Designing a minibinder for a phage RecA-dependent nuclease

The target is a phage RecA-dependent nuclease from Burkholderiales, possibly just one domain of it.

Target sequence: MTRAESAYLGKVARLGCACCQLLGVGEEDTPVEIHHIREGQGMAQRAPHWLAVPLCVPCHRGDRGVHGDRSILRQLKCTELELLSWVISRTQS

Starting minibinder: NFMEAEKEIDKIFDKILEVIAEGYSIKKAEKLFKQLEDIVNNYDLSEQELKQIFLMVSMFAIGNLGVSKDFTNKILKLQKVILKKIKEKKAQQ

This is the structural model for those sequences.
């Protein structure tokens, strides 16, 4: 992992949980895990480690999370790609 | 004409990886972005191809961090167009 990749993912992690933030209950600098985007059929795996979103444990690996039944995404009415777009927008400002 | 779009997308992806490896160049990134924008506007793309392009332009937005707000805005605008097209493809299934 390059310095630029590590620096970017550090910014991503400080955003806090993308799902909680979009729900209006999240805060920056809260604990998160980095969820790498799985869409794009292998292209995301070939890309640098940049295609990622920050998620708290419940939203990442919990029963309703992206690795669970994914109902958190249905509640937000968004996809992983929309989460990525949100992350990009927040890191560019 | 479907096969031509797929081959063109793959070719552009390889060039994006080269731009990133060389140390991001906004001039080269904008040229490749224009090619992706033209593909999105001129071809009837599959849901998978649309997702691939979304991820490709995301790599430009991340690589463009702190470089050009105008380019970032163009990328985010195209991402919104791509997301709309993906929703339209899903509605037809």
């Amino acid at each position: 992992m390059t310095r630029a990749e590590s620096a970017y993912l550090g910014k991503v992690a400080r955003l806090g949980c993308a799902c909680c933030q979009l729900l209006g209950v999240g805060e920056e600098d809260t604990p998160v895990e980095i969820h790498h985007i799985r869409e794009g059929q292998g292209m995301a795996q070939r890309a640098p480690h940049w295609l990622a979103v920050p998620l708290c444990v419940p939203c990442h690996r919990g029963d309703r999370g992206v690795h669970g039944d994914r109902s958190i995404l249905r509640q937000l009415k968004c996809t992983e790609l929309e989460l990525l777009s949100w992350v990009i927008s927040r890191t560019q400002s | 004409n479907f096969m031509e779009a797929e081959k063109e997308i793959d070719k552009i992806f390889d060039k994006i990886l080269e731009v990133i490896a060389e140390g991001y160049s906004i001039k080269k990134a904008e040229k490749l972005f224009k090619q992706l924008e033209d593909i999105v506007n001129n071809y009837d793309l599959s849901e998978q191809e649309l997702k691939q392009i979304f991820l490709m332009v995301s790599m430009f937005a991340i690589g463009n961090l702190g470089v050009s707000k105008d380019f970032t805005n163009k990328i985010l605008k195209l991402q919104k167009v791509i997301l709309k097209k993906i929703k339209e493809k899903k509605a037809q299934q």

None of these binders has been made or tested, and all structures and binding effects are computed predictions.

What does K51Y+A61F do in the starting binder's third helix? It is predicted to diminish binding sharply. Lys51 forms a salt bridge with target Glu39, which neutral tyrosine cannot keep. Phe61 still touches target Ile88 but lacks alanine's backbone hydrogen bond to target Gln92. The binder shifts, and its Phe13 and Asp14 lose target Arg46, so the added bulk may unseat it. The start remains the running best.

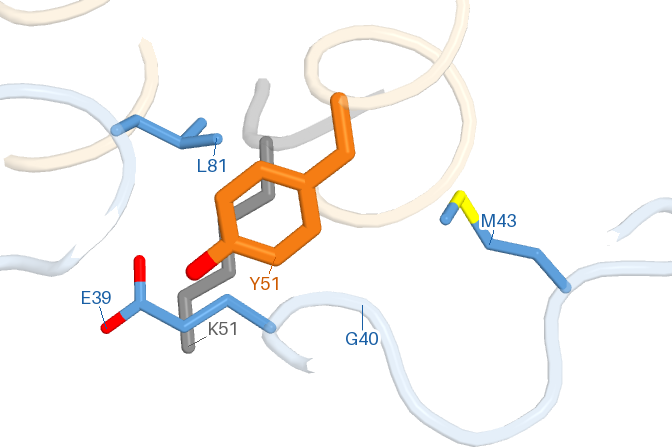
K51Y near target Glu39 and Leu81, with the old side chain gray, the new one orange and target residues blue. Here and below, any dashes link polar atoms that lie close in one sampled model; the text follows the consensus of the predictions, so the two can differ.

How does Q48T+L55S, in the same helix, fare? Binding is again predicted to diminish greatly. Gln48 only grazes the target, and threonine makes no lasting contact. Leu55 lies against target Leu51 and Leu81, while serine reaches only Leu51. A small polar side chain probably fills this greasy site poorly.

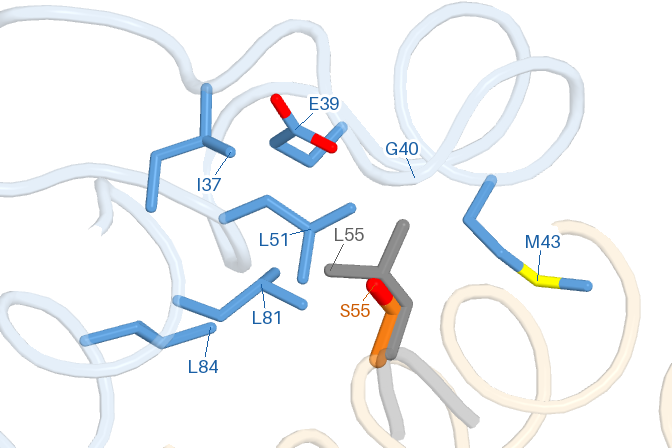
L55S among target Met43, Leu51, Leu81 and Leu84.

What about K51R+N64M, also in the third helix? Predicted binding is essentially unchanged, and the start stays. Arginine keeps the positive charge and the salt bridge to target Glu39, though it gives up lysine's contact with target Leu81. Asn64 merely brushes target Gln92, so little seems lost when methionine makes no stable contact.

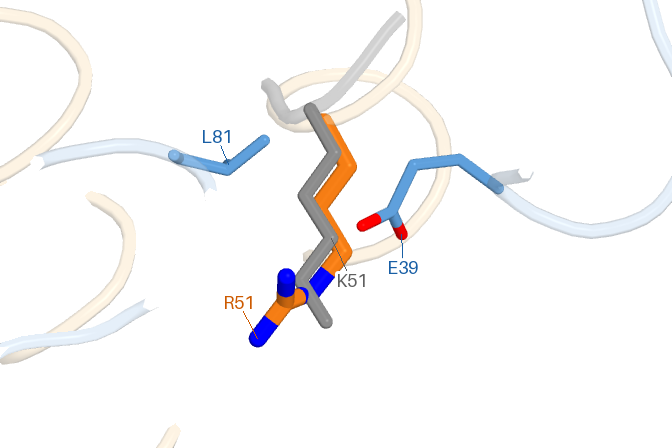
K51R beside target Glu39 and Leu81.

What happens with F54K+L65I, in the third helix and the loop after it? The pair is predicted to diminish binding severely. Originally, Phe54 rests on target Leu81, and Leu65 on target Thr91 and Gln92. The variant cannot be placed reliably, so its contacts are unknown. A charge beside a hydrophobic residue is a plausible cause, but the loop replacement may matter too.

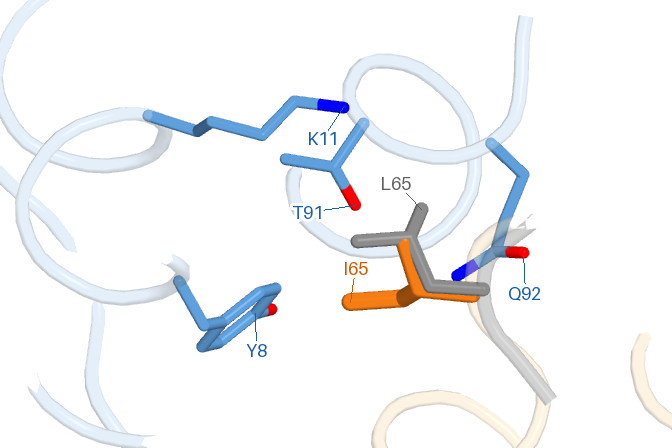
L65I, laid onto the earlier design's pose, near target Lys11, Thr91 and Gln92.

How does L55I+L76S, spanning the third and fourth helices, compare with the start? It is predicted to diminish binding. Ile55 keeps target Leu51 but exchanges Leu81 for Glu39 and Met43, suggesting that shape matters as well as greasiness. Ser76 gives up leucine's faint contact with target Ser85, Ile88 and Ser89.

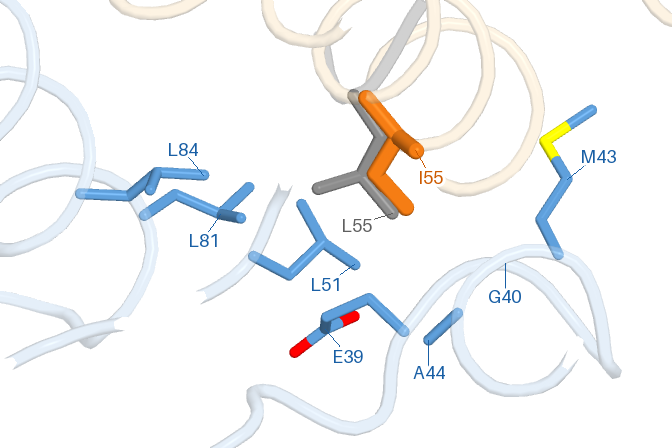
L55I among target Glu39, Met43, Leu51 and Leu81.

And L55V+L76A, at the same positions? These replacements are also predicted to diminish binding. Val55 touches target Leu51 but not Leu81, and Ala76 has no lasting target contact. Both side chains are shorter than leucine, and either could leave a gap.

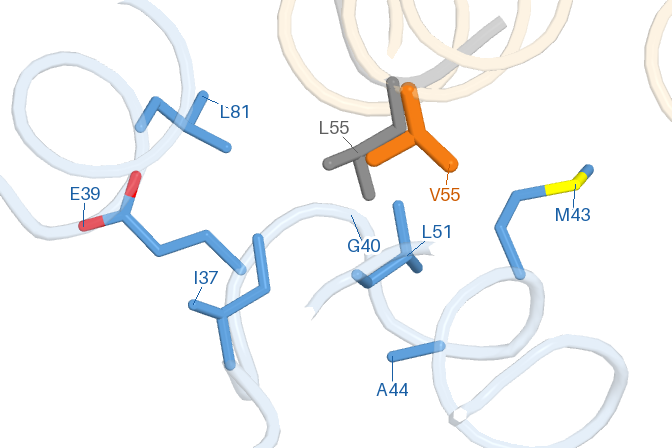
L55V near target Leu51 and Leu81.

What follows from F13Y+M59L, in the first and third helices? This pair is predicted to boost binding and becomes the running best. Phe13 lies against target Met43 and Arg46, whereas tyrosine, with its added hydroxyl, touches Gln45 and hydrogen-bonds to the Arg46 backbone. Leu59 keeps methionine's contact with target Leu51 and trades Ala47 for Trp50, whose broad ring suits a hydrophobic partner. Either replacement could be responsible.

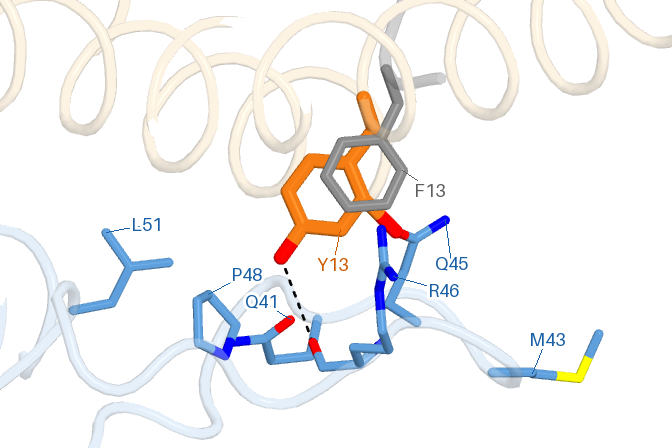
F13Y near target Met43, Gln45 and Arg46.

What does E6K+Y13F do in the first helix of this design? It is predicted to leave binding about level, so the running best stands. Position 6 stays clear of the target with either charge. Phe13 loses the hydrogen bond but returns to target Met43 and Arg46. Either ring seems to serve, which hints that Leu59 supplies much of the preceding gain.

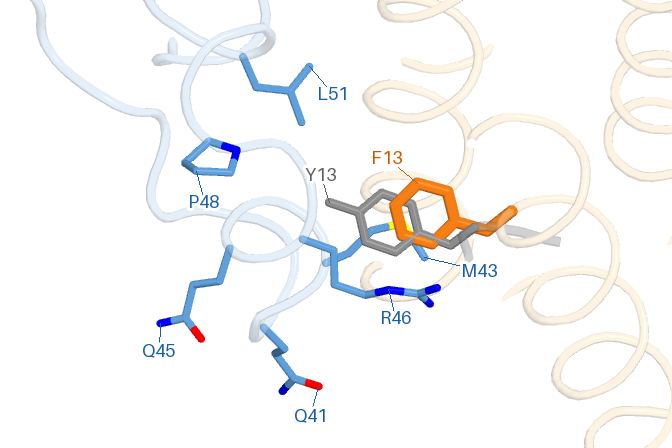
Y13F beside target Met43, Gln45 and Arg46.

How does L55F+Q79R, in the third and fourth helices, turn out? Predicted binding diminishes steeply, and no dependable pose emerges. In the running best, Leu55 fits among target Gly40, Gln41, Leu51 and Leu81, while Gln79 skims target Ile88. A ring may crowd the first site, or a charge may suit the second poorly. Every departure from Leu55 has fared badly, though always with a second replacement.

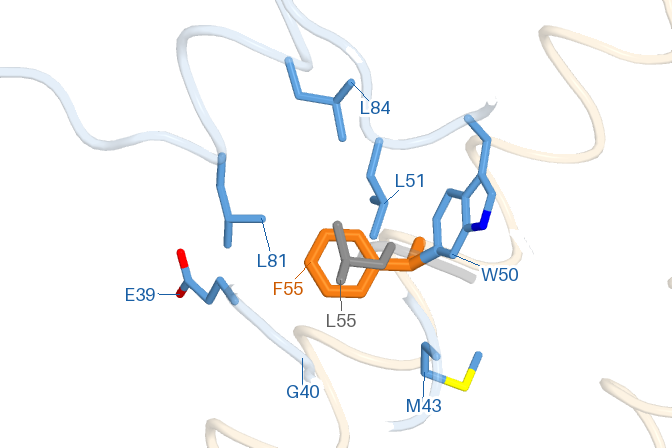
L55F among target Gly40, Leu51 and Leu81.

What is the effect of K11E+Q48N, in the first and third helices? A boost in binding is predicted, and both replacements are carried forward. Binder position 11 makes no stable target contact before or after. The shorter Asn48 rests on target Gln41, giving up glutamine's contact with Gly40 and its hydrogen bond to the Gln41 backbone. These contacts do not explain the gain. It may arise elsewhere, as binder Asp10 gains a salt bridge to target Arg46 and binder Tyr13 hydrogen-bonds to the backbone of target Met43.

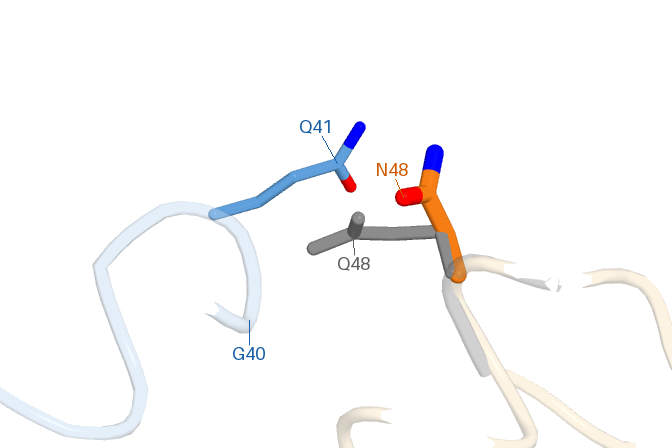
Q48N next to target Gly40 and Gln41.

Where does F54M+L59F, in the third helix, lead? It is predicted to diminish binding markedly. Met54 keeps target Leu81 and adds Ser85, while Phe59 keeps target Trp50 and Leu51 but loses Ala47. Binder Asp10 loses its salt bridge, and binder Gln52 its hydrogen bond to the backbone of target Gly40. Both new side chains are hydrophobic, so their shapes may disturb the wider fit.

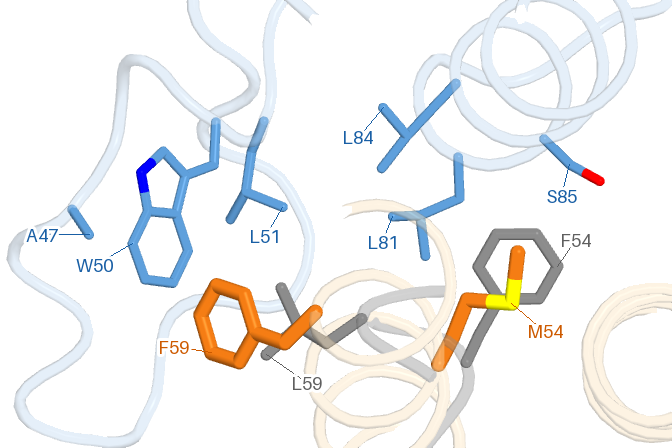
L59F and F54M near target Ala47, Trp50, Leu51, Leu81 and Ser85.

What comes of L76F+Q79M in the fourth helix? Together they are predicted to boost binding, giving a new running best. Leu76 touches only target Ile88, but phenylalanine spreads across Ile88, Ser89 and Gln92. Met79 settles on target Ser85, which glutamine only grazes. Binder Lys87 also gains a salt bridge to target Glu82. Fuller coverage of this target helix probably helps, though the credit cannot be divided.

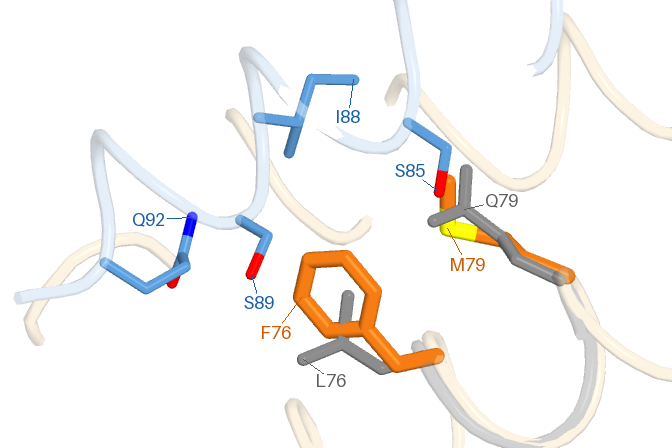
L76F and Q79M along target Ser85, Ile88, Ser89 and Gln92.

How does L17V+F54E, in the first and third helices, compare? Binding is predicted to diminish substantially. Leu17 lies against target Arg46, whereas valine touches Pro48 instead. Glu54 still meets target Leu81, but offers a charged group in place of a hydrophobic ring. With lysine and methionine also in losing variants, position 54 appears to favor phenylalanine.

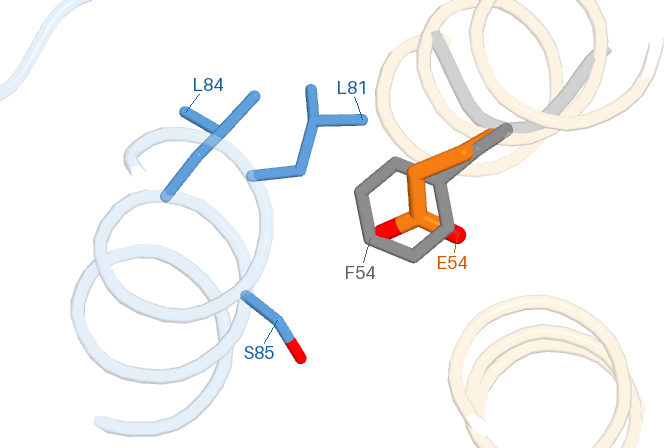
F54E near target Leu81, Leu84 and Ser85.

What about L17F+I62L, in those same helices? The prediction is greatly diminished binding. Phe17 touches target Ala47 instead of Arg46. Leu62 keeps isoleucine's partners, target Tyr8, Trp50 and Ile88, so its contacts reveal no defect. Binder Asp10 loses its salt bridge and binder Ile20 leaves target Trp50, suggesting that the larger ring may displace the first helix.

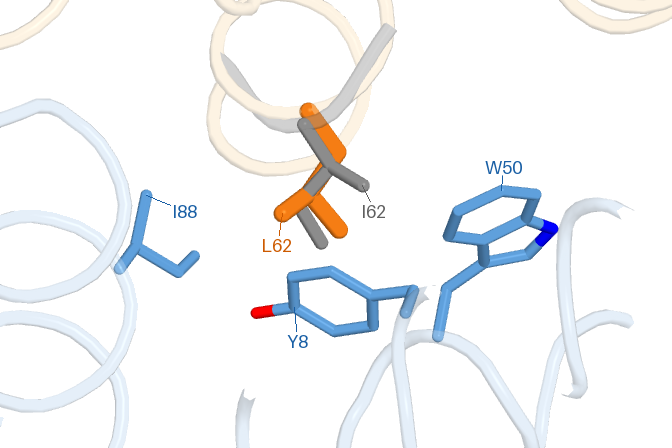
I62L among target Tyr8, Trp50 and Ile88.

What does I9V+D10W do in the first helix? It is predicted to diminish binding. Valine loses the contact that Ile9 makes with target Met43. Trp10 covers target Gly42, Met43 and Arg46 but cannot form aspartate's salt bridge to Arg46. The broader contact apparently fails to make up for what the pair gives away.

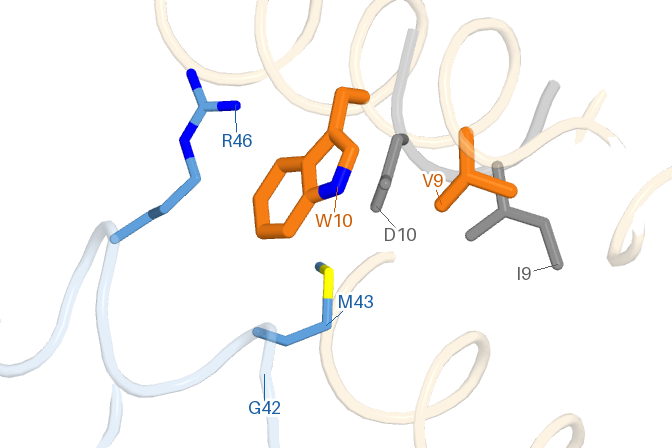
D10W and I9V near target Gly42, Met43 and Arg46.

How does L17V+F76L, in the first and fourth helices, fare? Predicted binding diminishes, and the running best stands. Val17 loses target Arg46 and finds no lasting partner. Leu76 only skims target Ile88 and Ser89, where phenylalanine covers both and Gln92. Lost reach at either site could explain the result. The drop is milder than with L17V+F54E, which suggests that Glu54 carries a cost of its own.

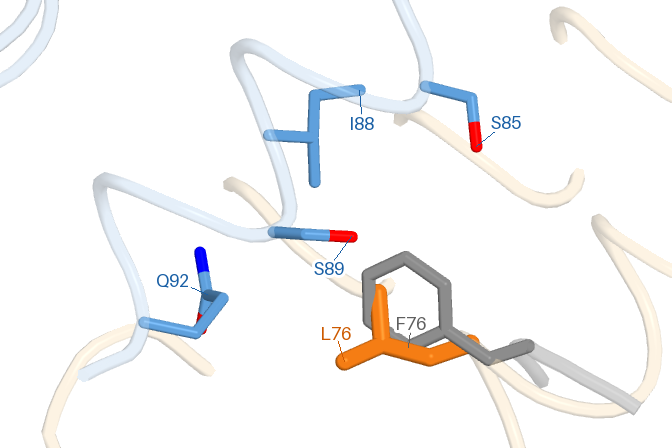
F76L beside target Ser85, Ile88, Ser89 and Gln92.

The best design overall carries K11E+F13Y+Q48N+M59L+L76F+Q79M. It is predicted to bind far better than the start, with a confidently modelled interface.

Final minibinder: NFMEAEKEIDEIYDKILEVIAEGYSIKKAEKLFKQLEDIVNNYDLSENELKQIFLMVSLFAIGNLGVSKDFTNKIFKLMKVILKKIKEKKAQQ

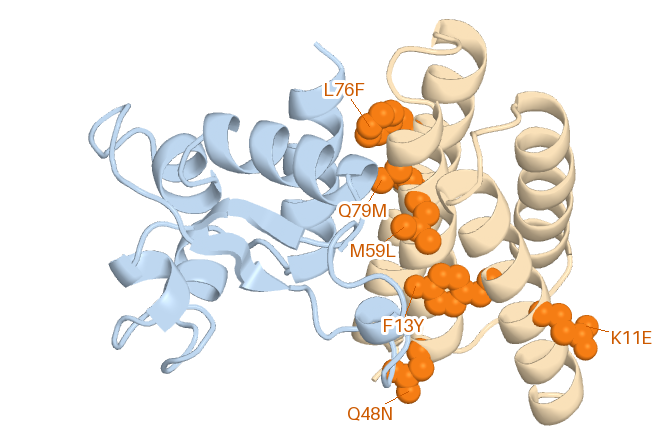
The whole final complex, with the target pale blue, the binder pale orange and the side chains that differ from the start as orange spheres.

For this target, the predictions favor a closely fitted hydrophobic center. The binder's third helix supplies Phe54 against target Leu81, Leu55 against target Leu51 and Leu81, Leu59 against target Trp50 and Leu51, and Ile62 among target Tyr8, Trp50 and Ile88. In the fourth helix, large nonpolar side chains, Phe76 and Met79, cover the target from Ser85 to Gln92. In the first, an aromatic ring at 13 and leucine at 17 lie against target Arg46.

Around that center, the predictions favor complementary charges: binder Asp10 and Asp14 for target Arg46, lysine or arginine at binder position 51 for target Glu39, and binder Lys87 for target Glu82. They disfavor charge at binder position 54, smaller or differently shaped side chains at 17 and 55, shrinking 76, and bulky rings at 10, 51, 59 or 61. Because every trial pairs two replacements, these preferences remain inferences.